The surface this antibody Fv covered on the phage tail assembly protein was a set of helices and an adjoining loop, with an acidic edge, a basic flank and a small hydrophobic patch. All structures here, and all gains, losses and ties, were computed rather than measured.

Target: MNAHIADPNVLDARKPEDAPAADPNTEDQEDLILRFKKPYSFEGETYTEVDLSGLEDLSAADLCKVGKMVKKIDGVDPIAEMSLPYAIFMAARVTGKPLEFFQQLPAREAIKLKNLVAGFLYGGDGEE

Starting Fv: VH: QVQLVQSGAEVKKPGASVKVSCKASGYTFTSYYMHWVRQAPGQGLEWVGWIHRREDFTFYAQKFRGRVTMTRDTSISTAYMELSRLRSDDTAVYYCARNSRPSPSPGDGFDPWGRGTLVTVSS VL: QAVLTQPPSVSGAPGQRVTISCTGSSSDDGLGEDVHWYQQLPGTAPKLLIYEDNKRPSGVPDRFSGSKSGTSASLAITGLQAEDEADYYCQSWFMTENVIVFGGGTQLTVL

Folding the sequences together gives this model.
Amino acid sequence: MNAHIADPNVLDARKPEDAPAADPNTEDQEDLILRFKKPYSFEGETYTEVDLSGLEDLSAADLCKVGKMVKKIDGVDPIAEMSLPYAIFMAARVTGKPLEFFQQLPAREAIKLKNLVAGFLYGGDGEE
Amino acid sequence: QVQLVQSGAEVKKPGASVKVSCKASGYTFTSYYMHWVRQAPGQGLEWVGWIHRREDFTFYAQKFRGRVTMTRDTSISTAYMELSRLRSDDTAVYYCARNSRPSPSPGDGFDPWGRGTLVTVSS
Amino acid sequence: QAVLTQPPSVSGAPGQRVTISCTGSSSDDGLGEDVHWYQQLPGTAPKLLIYEDNKRPSGVPDRFSGSKSGTSASLAITGLQAEDEADYYCQSWFMTENVIVFGGGTQLTVL
Repeated sequence: MNAHIADPNVLDARKPEDAPAADPNTEDQEDLILRFKKPYSFEGETYTEVDLSGLEDLSAADLCKVGKMVKKIDGVDPIAEMSLPYAIFMAARVTGKPLEFFQQLPAREAIKLKNLVAGFLYGGDGEE
Repeated sequence: QVQLVQSGAEVKKPGASVKVSCKASGYTFTSYYMHWVRQAPGQGLEWVGWIHRREDFTFYAQKFRGRVTMTRDTSISTAYMELSRLRSDDTAVYYCARNSRPSPSPGDGFDPWGRGTLVTVSS
Repeated sequence: QAVLTQPPSVSGAPGQRVTISCTGSSSDDGLGEDVHWYQQLPGTAPKLLIYEDNKRPSGVPDRFSGSKSGTSASLAITGLQAEDEADYYCQSWFMTENVIVFGGGTQLTVL
């Protein structure tokens, strides 16, 4: 006879992550690559993507430094780590690209960037 | 042991180009940014640019944009800096220098440094 | 434009303490990110002396120390010795401008 009691170890009892959802226009958003829907031109160069895998190499000290920089610009933000300015500083920090590269992104691509960074920071809630 | 071995001194005429090499050993070449820094005789250190640790992305000081190209060959762990349209005020020792730690950011200290390559530009 | 300013020279007698300042003039970040210090002995390549404001690499004596406050950083050398006679440079990454900047350098003379 099989047990009919709900399994207390079912993982589905946990809240979904608050991490931003992957862009519905890309089917492969488990990596840390920002893929542009249309080629992005910046200072005479054309980009189809930006590799943000450097996020995995950041330390807690890096996060604190980014937080301080965002605070200088925007003041106190209770959820700074989910903000677009925070994501922009994070992206510039891990790619070596100038801030203007990310600040000039088309609005939809900028939101994809924010979601990738926030998703990385909060993705650990799901436990690998 | 970590080492950066640079190519030998060069003498060039104005308008020529020079390509300096920097061969790395003793570490994982693709984990670290590589910088180029120059020092004119009797002058201070001047940053020229970097090449990204994983990508062929480069970033140059504004003064050198349009004249400098930084490349690398990861199969032989060698970085290169080429400077074109040389002028007499490009006479300097050119150093390669590695970020001190494997970091996604270029902002770490530089360690080690190459011994430098003297480039002399004279008419 | 991001600039790090150092005094052109400092001097001290053996056994004394000297300090070398590094002052930022960029309106956005003053000193940029972390401040690093280099010692350059005559005829040699620079050597990393202090990194991340106040950390010493292995092999650097503890009489060398770094600090940062506001828009100024300082390298302190205590127990000054003749072999400390060199040029000293501060350096930082100015993330908002995405540039590496060296200070102008400070020539230390040991009297």

Numbering is sequential along each chain. Binder residues are marked heavy or light, and unmarked residues belong to the target. Each variant was made from, and compared with, the best design so far, the baseline.

Light N98Y replaced a CDR-L3 asparagine that hydrogen-bonded to the Gly96 backbone and lay against Pro98. Much weaker binding was computed, and the baseline stayed. The variant could not be placed reliably on the target, so its contacts were unknown. Probably the bulky ring could not fit where a short amide had reached the backbone.

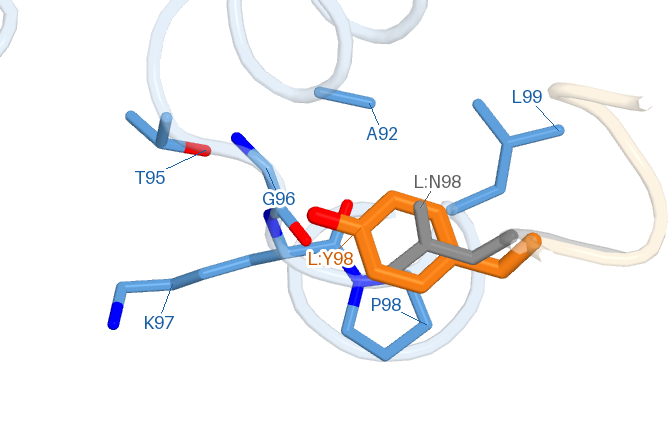
Light N98Y laid onto the earlier pose near Gly96 and Pro98, with the old side chain gray, the new one orange and target residues blue. In every panel, a dashed line is a polar contact in that particular model; only those that persist from model to model count as bonds in the text.

Light D34E lengthened a CDR-L1 acid that formed a salt bridge with Lys65. After this mutation, the binder was predicted to lose affinity, and aspartate was kept. The glutamate bridged both Lys65 and Arg93, and the heavy chain added contacts with Thr95 and Gly96. The contacts did not explain the loss, though ordering a longer side chain may have had a cost.

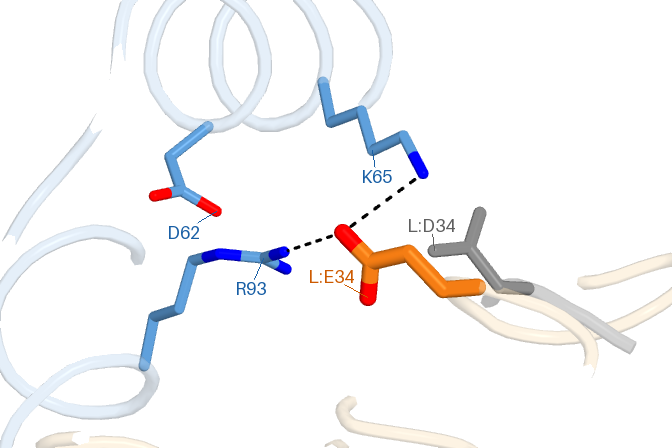
Light D34E with Asp62, Lys65 and Arg93.

Heavy F57Y added a hydroxyl to a CDR-H2 ring resting on Gly96 and Lys97. It seemed to leave predicted affinity higher, and this variant became the baseline. The tyrosine covered the same residues, while the pose shifted and light Met95 lost its packing on Met69. A more polar ring might suit this loop, but the contacts offered no clear cause.

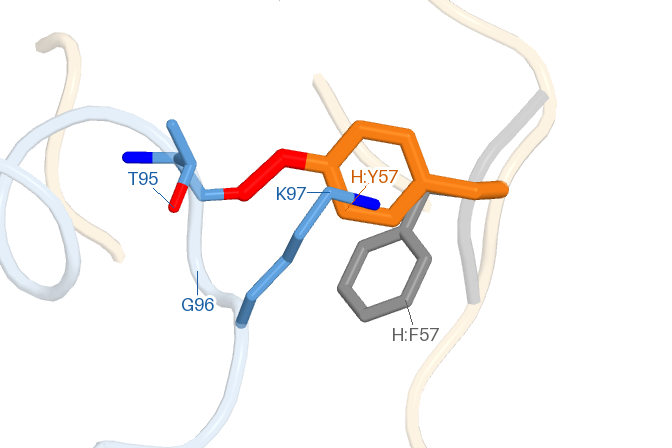
Heavy F57Y with Thr95, Gly96 and Lys97, the old binder laid onto the new pose.

Light W93Y shrank a CDR-L3 aromatic that leaned on Arg93. In the model it looked like neither a better nor a worse binder, so tryptophan stayed. The tyrosine made no stable target contact, the pose moved, heavy Ser105 lost its hydrogen bond to the Arg93 backbone, and light Met95 left Ala92. Those contacts were apparently dispensable in this setting.

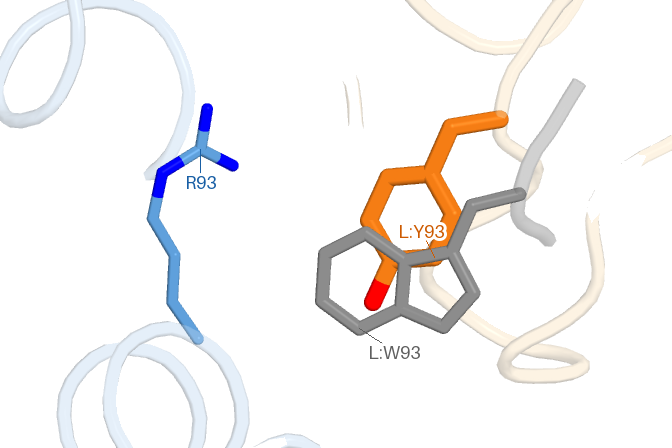
Light W93Y beside Arg93.

Heavy R98N removed a positive charge from a CDR-H3 position that had no persistent contact with the target. With this modification, predicted affinity fell, and the mutation was dropped. The asparagine made no lasting contact either, but the pose shifted: light Asp29 gained a backbone hydrogen bond to Lys72, and heavy Ser105 lost its bond to Arg93. The arginine may have helped indirectly, by supporting the shape of CDR-H3.

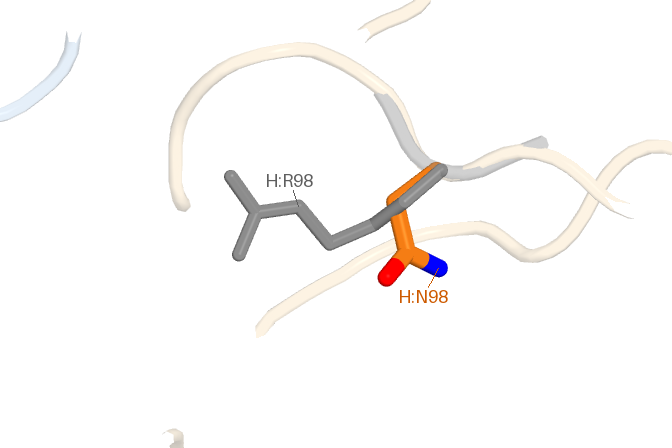
Heavy R98N, the old binder laid onto the new pose, with no target residue near enough to draw.

Light G32D and light M95I came together. The CDR-L1 glycine had not engaged the target, while the CDR-L3 methionine lay across Phe89, Ala92 and Arg93. In this variant the modelled interaction was greatly strengthened, and both mutations entered the baseline. In a shifted pose, light Asp32 packed against Met69 and formed a salt bridge with Lys72, and light Ile95 sat on Phe89 and Arg93. Adding a side chain where there had been none could have helped, as could a less flexible hydrophobe, but neither mutation was tested alone.

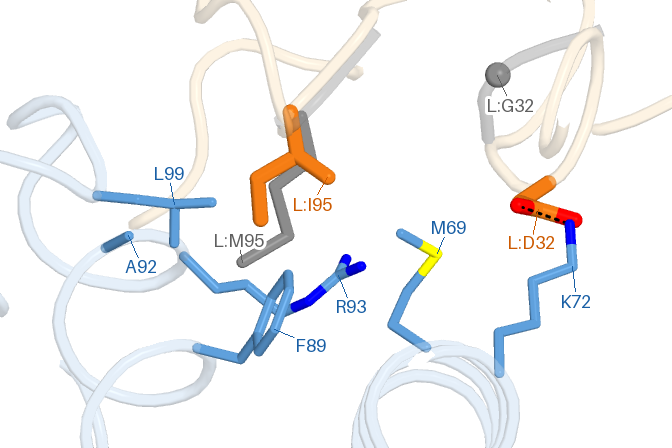
Light G32D and light M95I with Met69, Lys72, Phe89 and Arg93.

Heavy H52N replaced a CDR-H2 histidine that only grazed Val94 and Thr95. Tighter binding was computed, and the mutation was carried forward. The asparagine hydrogen-bonded to the Thr95 backbone. Heavy Tyr33 gained a bond to the Gly96 backbone as heavy Tyr57 lost one, and heavy Glu55 traded a like-charge approach to Asp51 for packing and a bond to its backbone. Light Ile95 came off Arg93. The smaller amide probably let the heavy chain meet the target's main chain more closely.

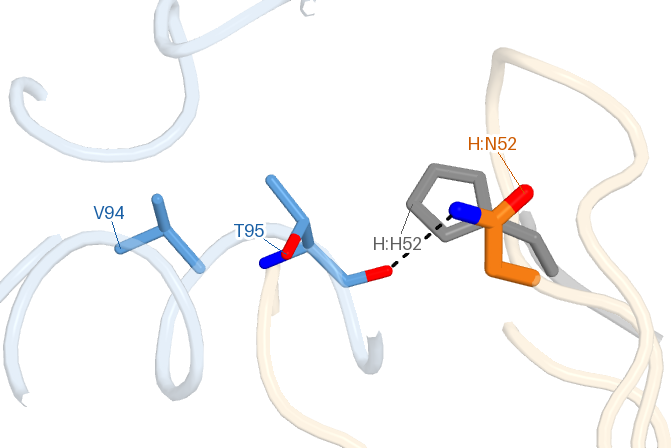
Heavy H52N with Val94 and Thr95.

Light I95L moved the branch point of a side chain that now rested on Phe89 alone. Afterwards the binder was expected to match the baseline in affinity, and isoleucine remained. Leucine reached Met69, Arg93 and Leu99 as well as Phe89. The wider footprint brought no benefit, suggesting that either branched hydrophobe served this patch adequately.

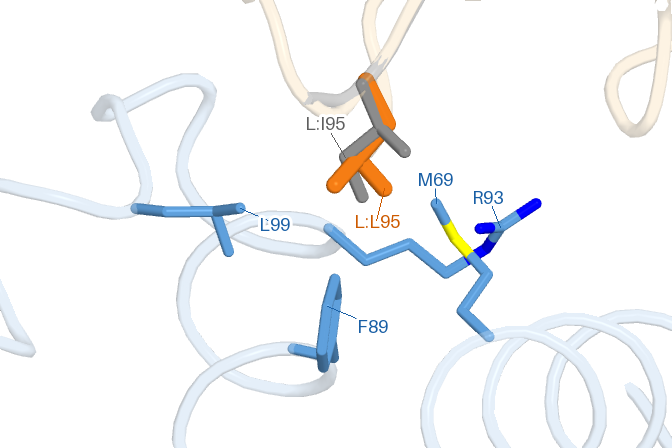
Light I95L among Met69, Phe89, Arg93 and Leu99.

Light D32N neutralized the aspartate that touched Met69 and paired with Lys72. This appeared to leave predicted affinity where it was, and the baseline stood. Asparagine kept the Met69 packing without the salt bridge, so any contribution from this position probably owed more to shape than to charge.

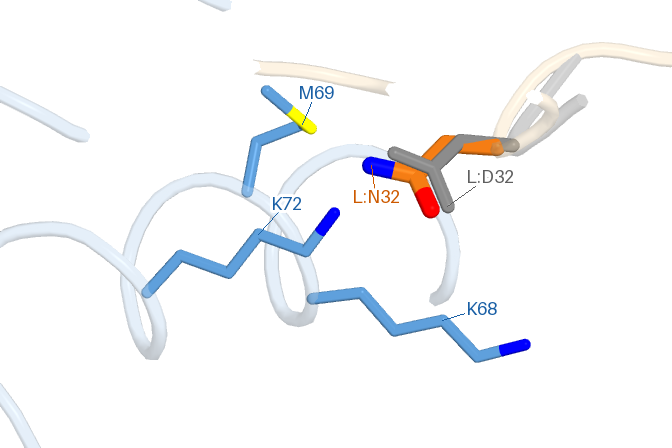
Light D32N with Lys68, Met69 and Lys72.

Heavy Y33L and heavy W50H changed two aromatics: the CDR-H1 tyrosine that hydrogen-bonded to the backbone of Thr95 and Gly96, and the CDR-H2 tryptophan that covered Gly96. The modelled variant looked like a worse binder and was set aside. Leucine held no contact, and histidine merely brushed Gly96. As the pose shifted, heavy Pro106 met Gly96, but heavy Tyr57 left it, heavy Ser105 stopped packing on Arg93, and heavy Glu55 again neared the like charge of Asp51. Glycine leaves backbone exposed for large rings to cover, which may explain the loss, though the two mutations could not be separated.

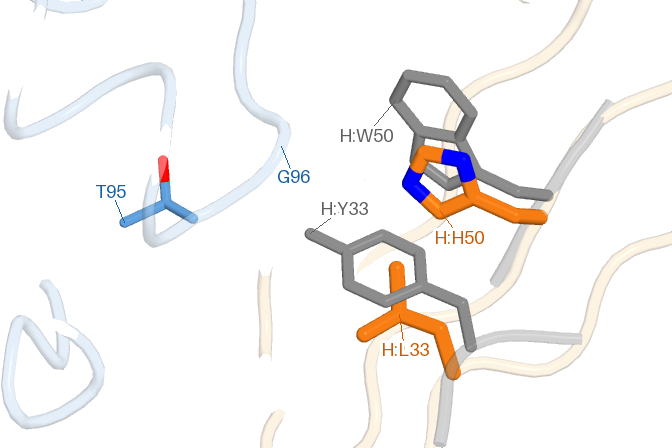
Heavy Y33L and heavy W50H with Thr95 and Gly96.

Heavy Y57F took the hydroxyl off the ring spanning Gly96, Lys97 and Pro98, while light D29S replaced a CDR-L1 acid in glancing contact with Lys72. Through these changes, predicted affinity held steady, and neither was adopted. Phenylalanine kept the ring's contacts and added Tyr47, and serine likewise only skimmed Lys72. Given tyrosine's earlier advantage, either the hydroxyl mattered less in this background or the serine offset its removal.

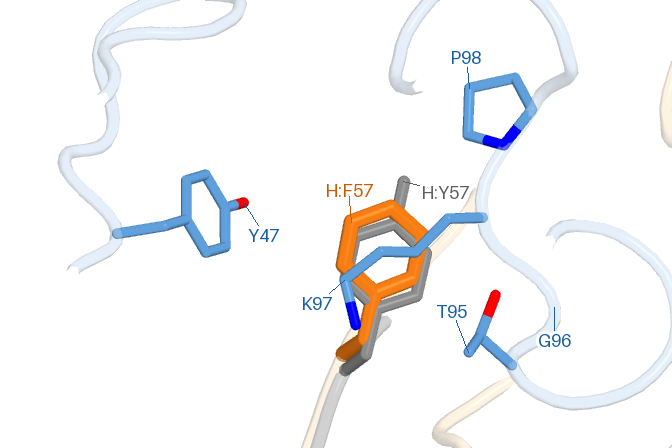
Heavy Y57F with Tyr47, Gly96, Lys97 and Pro98.

Heavy R54K altered a CDR-H2 arginine salt-bridged to Asp51, and light T96I a CDR-L3 threonine at the fringe of Met69 and Leu99. In this variant the computed interaction was preserved, leaving the baseline unchanged. Lysine hydrogen-bonded to Ser53 instead, and isoleucine settled against Met69 and Phe89. Both positions may have been tolerant, or the added packing may have balanced the lost bridge.

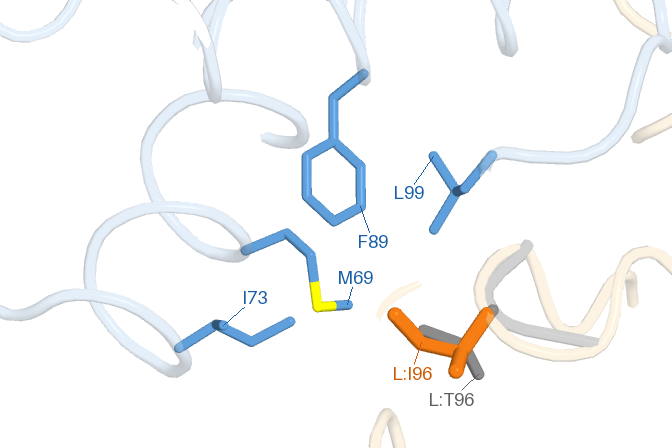
Light T96I with Met69, Ile73, Phe89 and Leu99.

Heavy P104V replaced the CDR-H3 proline nestled against Gly54, Asp57 and Val94. Weaker binding was computed, so proline was retained. Valine touched Asp57 and Leu58 but neither Gly54 nor Val94, and neighbouring heavy Ser105 lost its bond to the Arg93 backbone. The proline ring likely both fitted between the helices and stiffened its own loop.

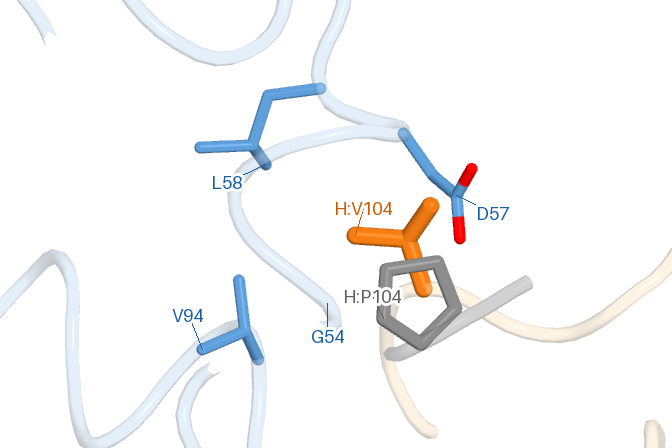
Heavy P104V with Gly54, Asp57, Leu58 and Val94.

Light W93Q put a flexible amide in place of the indole lying against Arg93. After this mutation, a loss in affinity was predicted, and tryptophan was kept. Glutamine made no stable target contact, but neither had the tolerated tyrosine, so losing Arg93 alone could not account for the result. An aromatic ring here may have supported the surrounding binder loops.

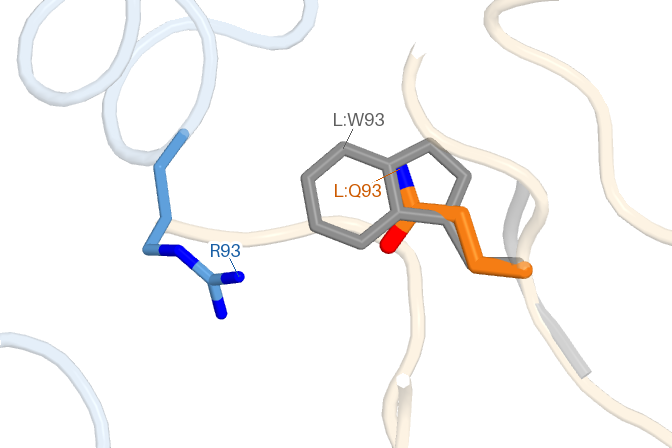
Light W93Q beside Arg93.

The best design overall carried heavy H52N and F57Y with light G32D and M95I. It was predicted to bind far better than the start, through a confidently modelled interface.

Final Fv: VH: QVQLVQSGAEVKKPGASVKVSCKASGYTFTSYYMHWVRQAPGQGLEWVGWINRREDYTFYAQKFRGRVTMTRDTSISTAYMELSRLRSDDTAVYYCARNSRPSPSPGDGFDPWGRGTLVTVSS VL: QAVLTQPPSVSGAPGQRVTISCTGSSSDDGLDEDVHWYQQLPGTAPKLLIYEDNKRPSGVPDRFSGSKSGTSASLAITGLQAEDEADYYCQSWFITENVIVFGGGTQLTVL

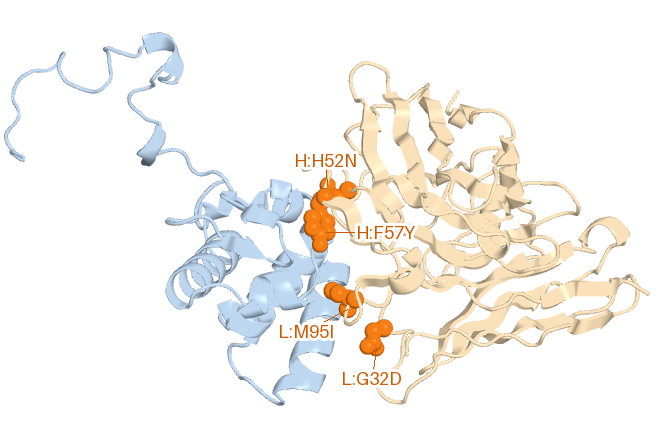
The whole final complex, with the target pale blue, the binder pale orange and side chains that differ from the start as orange spheres.

Taken together, the predictions favored a binder that gripped the backbone from Thr95 to Pro98, with short amides at heavy 52 and light 98 and aromatics at heavy 33, 50 and 57. Against the helices they favored proline at heavy 104, and a small polar residue at light 32 on Met69 combined with isoleucine or leucine at light 95 on Phe89. Complementary charges lined the edges, with heavy Arg53 on Asp57, light Glu33 on Arg93 and light Asp34 on Lys65, although the bridge to Lys72 appeared optional. An aromatic at light 93 and arginine at heavy 98 were also preferred, perhaps as structural supports. The predictions argued against replacing those supports with amides, putting a bulky ring at light 98, lengthening the acid at light 34, exchanging the proline for valine, or shrinking heavy 33 and 50 together.